# Substitutions in a minibinder against a bacterial GAF domain-containing protein

The target is a bacterial GAF domain-containing protein, possibly represented here by a single domain. Its site is a largely nonpolar surface formed by strands, helices and adjoining loops.

Target sequence: MFEKNTEHQQWLEDSIANLDAAAGTIHVQRGEDLYLSAALRIPEPVLAIVAHVSHGKGMAGAAQLSKTPVQTCNLQDDKSGYIRPGAKAVGAQAAIAIPLLSKAGDVMAVVGFAWQKEGDPAEWVAQAPFPAKLAELTARLQAV

Starting minibinder, 70 residues: GKKYREVEAKDPNGKTYTIEVKEDEDPEFQKATTAAAQAAAQYFGKYKNPTNEEVERYHNFAKLILILHM

Predicted starting complex, target first:
């Protein structure tokens, strides 16, 4: 099941407010897999399903493999190559998965955000103060 | 529908909502999207009195979260 990390949850709440996102997640890497450590505005039945992300699964797993952010602005337009074949358009929605890397270049965690509006998540997450918030979480993960 | 079927989701008060679920995809993803449909009905039936469109929008948002992680 899901073991909440209080510090990760607080970071997620602050980041959701900053980004005006509709939902968010933090998964920490243990072994090859990703395990949910914080979630905001995720329906309970979905939360149980996404609590454990197998290596390489979904956008989060794609970000884990590529070590770069993975995003979608329109599910009907599979330009990223990371959208599963069964994905379908969900209207004006966008999402991004961002891997957090150790100094050695290893994935420590993946953060995910989803919006109920069209746009470019990469542009949104590039705006101050979010890069500094992301750096703070990355530094905290490195210290443990 | 051609690639979709209608699933009836019921809230704790017995009110039903009709939600479309994609039928011929990965069984694990199909199971997850069916659960997301039921979650939408239970959430809104418990706290709000939404239209079917609002339930469908929430269901579609839940699917985006599944795409992030499945």
């Amino acid at each position: 099941m899901f073991e909440k990390n209080t510090e990760h949850q607080q970071w997620l709440e602050d980041s959701i407010a900053n980004l005006d996102a509709a939902a968010g997640t933090i998964h920490v890497q243990r072994g090859e897999d990703l395990y949910l450590s914080a979630a905001l505005r995720i329906p309970e039945p979905v939360l149980a399903i996404v609590a454990h992300v197998s290596h390489g699964k979904g956008m989060a797993g794609a970000a884990q493999l590529s070590k770069t952010p993975v995003q979608t602005c329109n599910l009907q337009d599979d330009k990223s190559g990371y959208i599963r074949p069964g994905a379908k358009a969900v209207g004006a929605q966008a999402a991004i998965a961002i891997p957090l890397l150790s100094k050695a270049g290893d994935v420590m965690a993946v953060v995910g955000f989803a919006w109920q509006k069209e746009g470019d998540p990469a542009e949104w997450v590039a705006q101050a103060p979010f890069p500094a918030k992301l750096a703070e979480l990355t530094a905290r993960l490195q210290a443990v | 529908g051609k690639k979709y079927r209608e699933v009836e989701a019921k809230d704790p008060n017995g009110k039903t909502y009709t939600i479309e679920v994609k039928e011929d995809e990965d069984p694990e993803f199909q199971k997850a999207t069916t659960a997301a449909a039921q979650a939408a009905a239970q959430y809104f039936g418990k706290y709000k009195n939404p239209t079917n469109e609002e339930v469908e929008r929430y269901h579609n948002f839940a699917k985006l979260i599944l795409i992030l992680h499945m």

Every structure and binding outcome described here is computed rather than measured. Each trial alters the template, meaning the best design so far, and is compared with it. Substitutions always refer to the binder.

## Trial 1: A32F and H69V

A32, in the binder's first helix, rests on target I49. H69, in the second, hydrogen-bonds to target T25 and touches H27, V50 and V53. Predicted affinity falls, and no reliable pose emerges. Valine cannot make that hydrogen bond and phenylalanine may crowd the interface, but their effects are not separated.

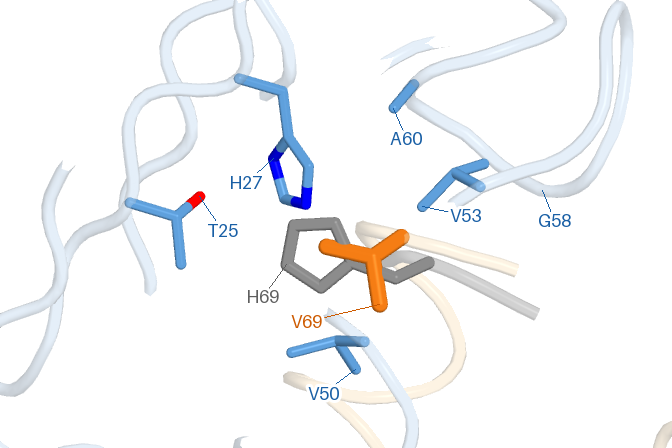
H69V, with the old side chain in gray, the new in orange, and target residues including T25, H27 and V50 in blue. Only one of the repeated predictions is pictured each time, with dashes for its possible hydrogen bonds; only those that persist from model to model count as bonds in the text.

## Trial 2: H69I

The histidine bonded to target T25 is now replaced alone. The variant is predicted to bind more weakly, and its placement is uncertain. Nonpolar bulk apparently cannot stand in for the polar ring.

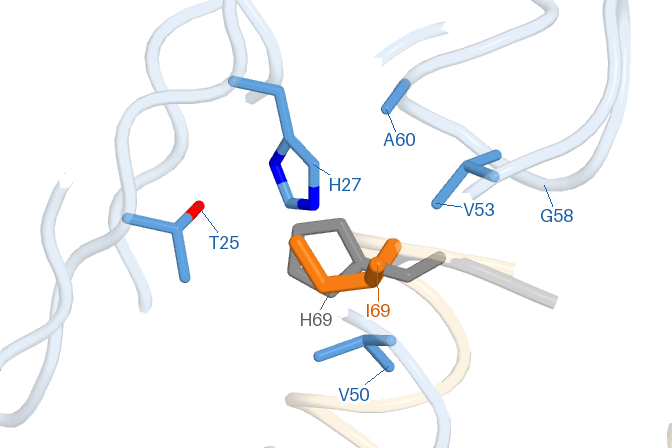
H69I near target T25, H27, V50 and V53.

## Trial 3: R57Q and L68M

In the second helix, R57 grazes target Q93 and Q116, while L68 touches target M59 and A95 and forms backbone hydrogen bonds with M59 and A60. Predicted affinity is essentially unchanged, and the template stays. M68 keeps these contacts and reaches target G112. Binder E56 meets target V90, while binder I67 stops packing against target M59.

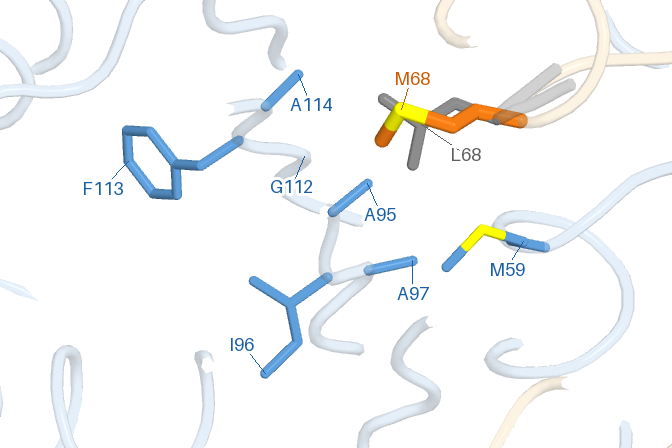
L68M near target M59, A95 and G112.

## Trial 4: E25L and I65S

Loop residue E25 has no steady target contact, whereas I65, in the second helix, lies against target I42 and V46. The pair is computed to be unfavorable and gives no dependable pose. A small polar serine on a nonpolar patch is the likelier cause, although it is not tested alone.

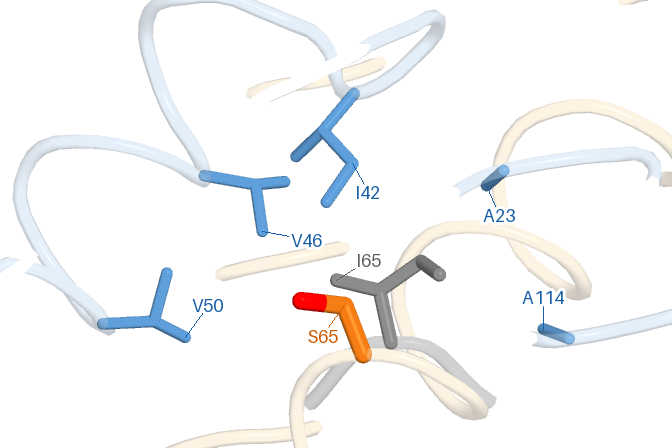
I65S near target I42, V46 and V50.

## Trial 5: E20D and D26Y

Neither E20, in the second strand, nor loop residue D26 consistently touches the target. The modelled interaction gets weaker, and the binder cannot be placed reliably. Interface contacts do not explain this.

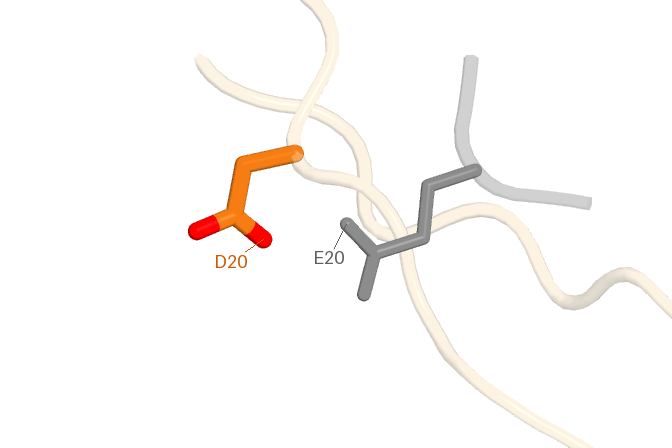
E20D, with the variant laid onto the template's pose and no target residue close enough to draw.

## Trial 6: L68M

L68, which packs against target M59 and A95, changes alone. Predicted affinity rises, and this variant becomes the template. The longer, flexible methionine again reaches target G112, probably filling the space better. Binder N60 gains a backbone hydrogen bond to target Q93 and binder L64 meets target L75, although binder A32 and I67 lose packing contacts. The comparison suggests that R57Q offsets this benefit in trial 3.

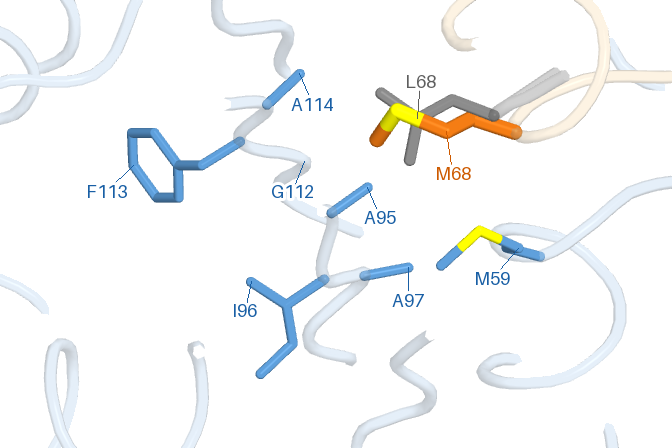
L68M beside target M59, A95 and G112.

## Trial 7: Y4R

Y4, in the first strand, leans on target R84. The modelled interaction stays about as strong, and the template is retained. The pose shifts and R4 finds no steady partner, so the tyrosine contact seems dispensable.

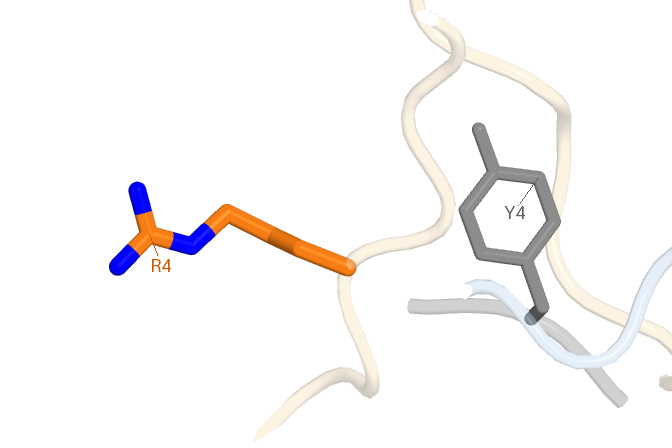
Y4R, with the old binder laid onto the new pose and no target residue within drawing range.

## Trial 8: E53K and L66R

Along the second helix, E53 touches target V90, and L66 covers target V46 and I49. This variant is predicted to bind more weakly and has no trustworthy pose. Arginine's charge plausibly suits the nonpolar patch poorly, though E53K may contribute.

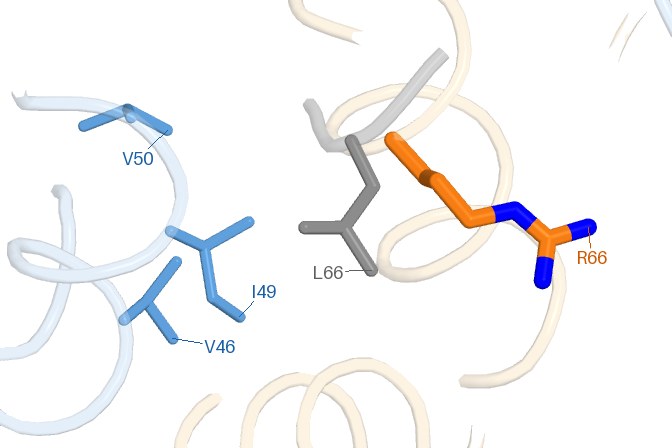
L66R near target V46, I49 and V50.

## Trial 9: L64I

L64, in the second helix, sits against target L75, Q93 and A95. Predicted affinity falls. Isoleucine misses A95, and binder N60 loses its hydrogen bond to target Q93. Branching closer to the backbone probably fits this space less well.

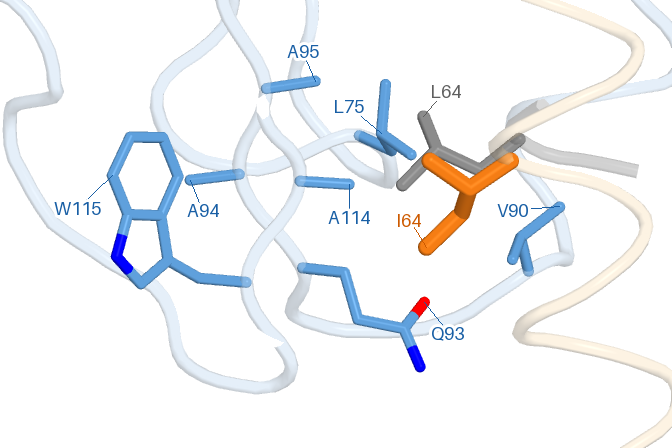
L64I among target L75, Q93 and A95.

## Trial 10: E53I

E53 contacts target V90 in the template. The substitution is computed to be roughly neutral and is not kept. I53 only brushes target G86 and A89, suggesting that the V90 contact matters little.

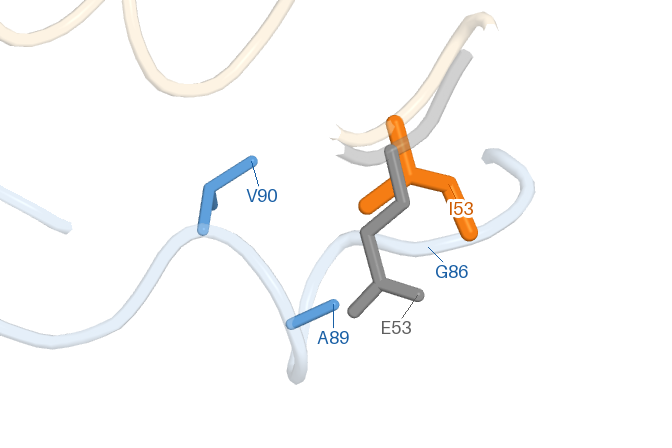
E53I near target G86, A89 and V90.

## Trial 11: A35L

A35, in the first helix, makes no lasting target contact. With leucine the modelled interaction gets stronger, and A35L joins the template. The pose shifts and L35 reaches target I49, probably extending the nonpolar interface where alanine is too short.

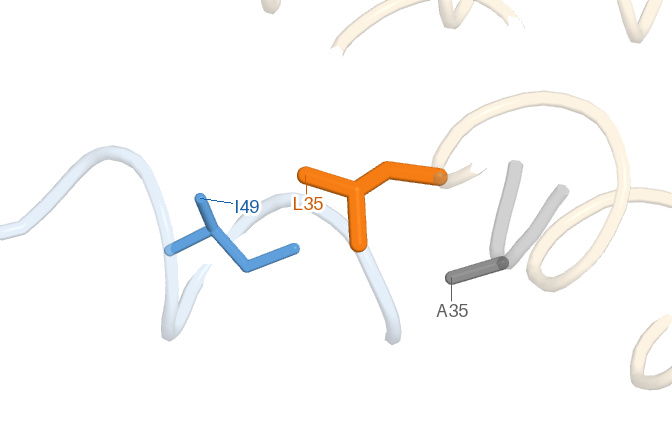
A35L beside target I49.

## Trial 12: A39P

A39, one helical turn further along, rests on target P45. Predicted affinity falls sharply. P39 touches target P43 and P45 in a shifted pose. Binder K10 and A32 gain contacts, but binder L35, Q42 and L66 lose target I49, P45 and V46, respectively. Proline lacks a backbone amide hydrogen and likely distorts the helix.

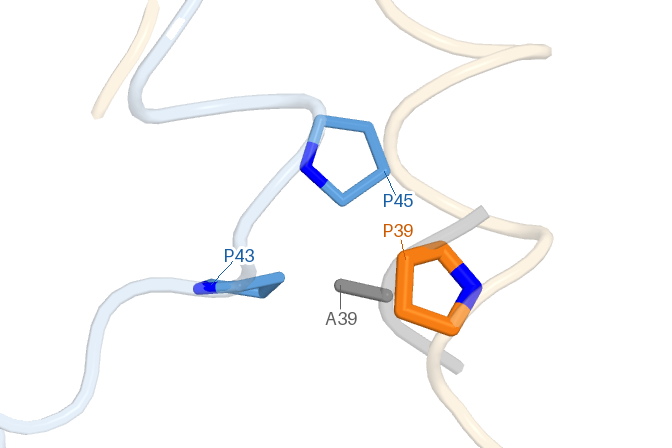
A39P near target P43 and P45, with the old binder laid onto the new pose.

## Trial 13: K2P and Q38K

K2, in a loop, and Q38, in the first helix, both lack steady target contacts. The variant is predicted to bind more tightly, and both substitutions are carried forward. Neither new residue engages the target, the pose shifts, and binder L64 leaves target L75. These contacts do not account for the gain.

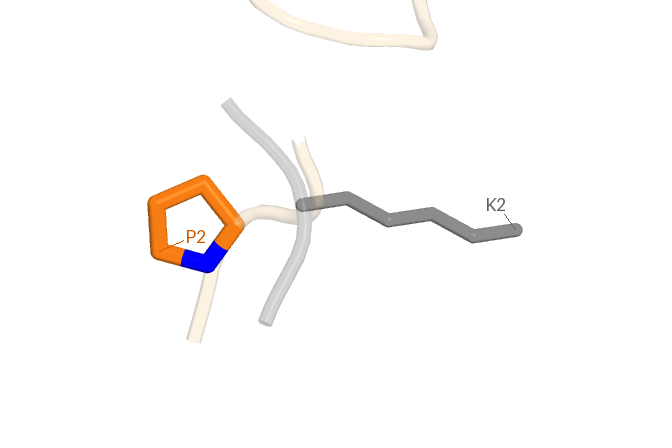
K2P, with the old binder laid onto the new pose and no target residue near enough to show.

## Trial 14: Y4V and R57W

In this template Y4 has no steady partner, and R57 lies against target Q116. The modelled interaction gets much weaker. V4 remains unengaged and W57 still touches Q116, but the pose moves and binder I67 loses its backbone hydrogen bond with target M59. The bulky indole may displace the helix, though Y4V could share responsibility.

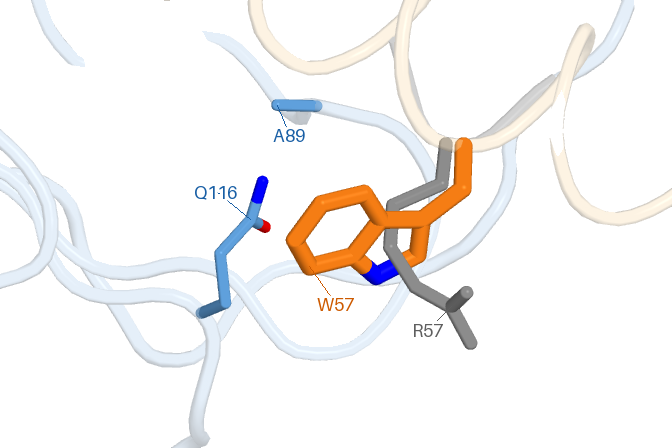
R57W near target A89 and Q116.

## Trial 15: L35I

L35 packs against target I49. Its replacement is computed to be unfavorable. I35 keeps that contact and binder M70 also reaches I49, so lost contacts are no explanation. Isoleucine's lower helix propensity is one possible cause.

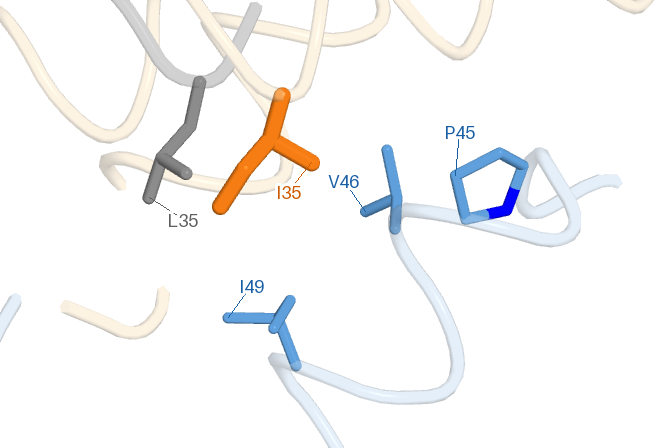
L35I near target P45, V46 and I49.

## Trial 16: A62L

A62, in the second helix, only skims target P43 and V46. Predicted affinity holds about level, and the template is unchanged. L62 packs against both, and the shifted pose brings binder Y4, K10 and P12 onto the target. Binder Q42, R57 and Y58 lose contacts, perhaps cancelling those gains.

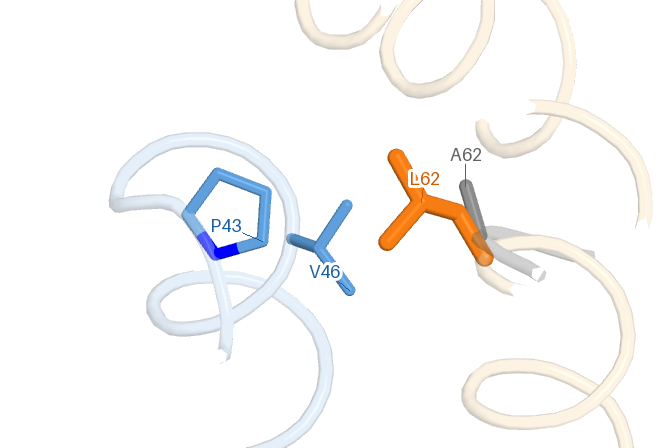
A62L near target P43 and V46.

## Trial 17: F44L

F44, in the first helix, has no persistent target contact. The substitution is computed to be favorable and enters the template. L44 is also unengaged, but the pose shifts: binder L35, L64 and M70 gain target P45, L75 and I49, respectively, while binder Q42 and R57 lose contacts. The effect is probably indirect, perhaps through how the helices settle together.

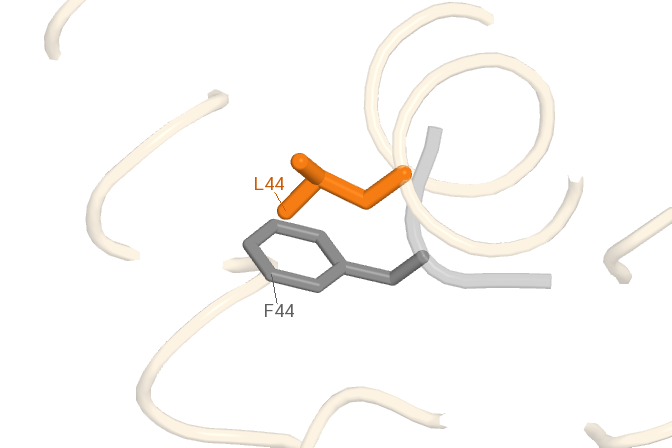
F44L, with the old binder laid onto the new pose and no target residue close enough to appear.

## Trial 18: E56Q and A62L

In the second helix, E56 has no steady target contact and A62 grazes target V46. Predicted affinity rises, and both substitutions are kept. Q56 remains unengaged, while L62 packs against target P43 and V46, this time without losses elsewhere. Because A62L is about neutral in trial 16, the gain may reflect E56Q, a better fit for L62 after F44L, or both.

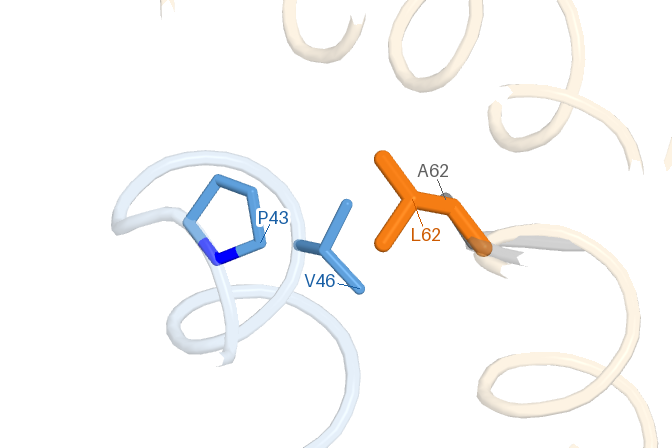
A62L beside target P43 and V46.

## The final design and what the predictions favor

The best design, from trial 18, carries K2P, A35L, Q38K, F44L, E56Q, A62L and L68M. It is predicted to bind far more tightly than the start, with a confidently modelled interface.

Final sequence: GPKYREVEAKDPNGKTYTIEVKEDEDPEFQKATTLAAKAAAQYLGKYKNPTNEEVQRYHNFLKLILIMHM

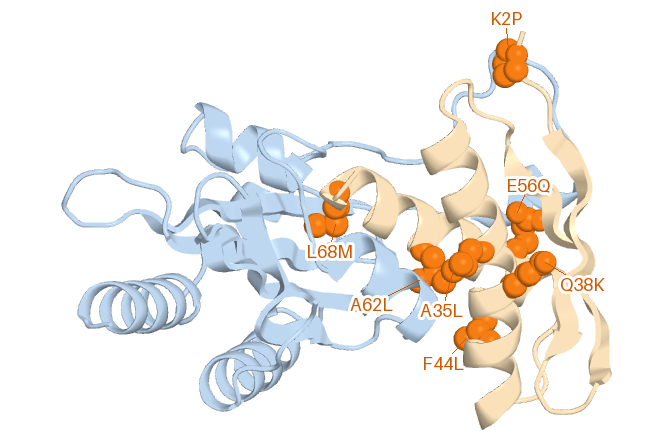
The final complex, with the target in pale blue, the binder in pale orange, and side chains that differ from the start as orange spheres.

The predictions favor an interface carried by the binder's second helix and tail. Binder residues I67, M68 and M70 form backbone hydrogen bonds with the target segment G58 to A60. Methionine is preferred at 68, reaching target G112, histidine at 69, bonding to target T25, and leucine at 64, against target A95. Binder F61 lays its ring against target A22, A23 and A114 to Q116, and binder K63 forms a salt bridge with target D77, although neither position is varied.

The target's nonpolar stretch from I42 to I49 appears to suit aliphatic side chains: leucine at binder positions 35, 62 and 66, isoleucine at 65, and alanine at 39. The evidence for 62, 65 and 66 is less direct, as it rests on paired substitutions.

The predictions disfavor proline at 39 and isoleucine at 35, 64 or 69. Serine at 65, arginine at 66 and tryptophan at 57 are also suspect, though each is seen only in a pair. Positions without target contacts deserve care too, since changing them can move predicted affinity in either direction.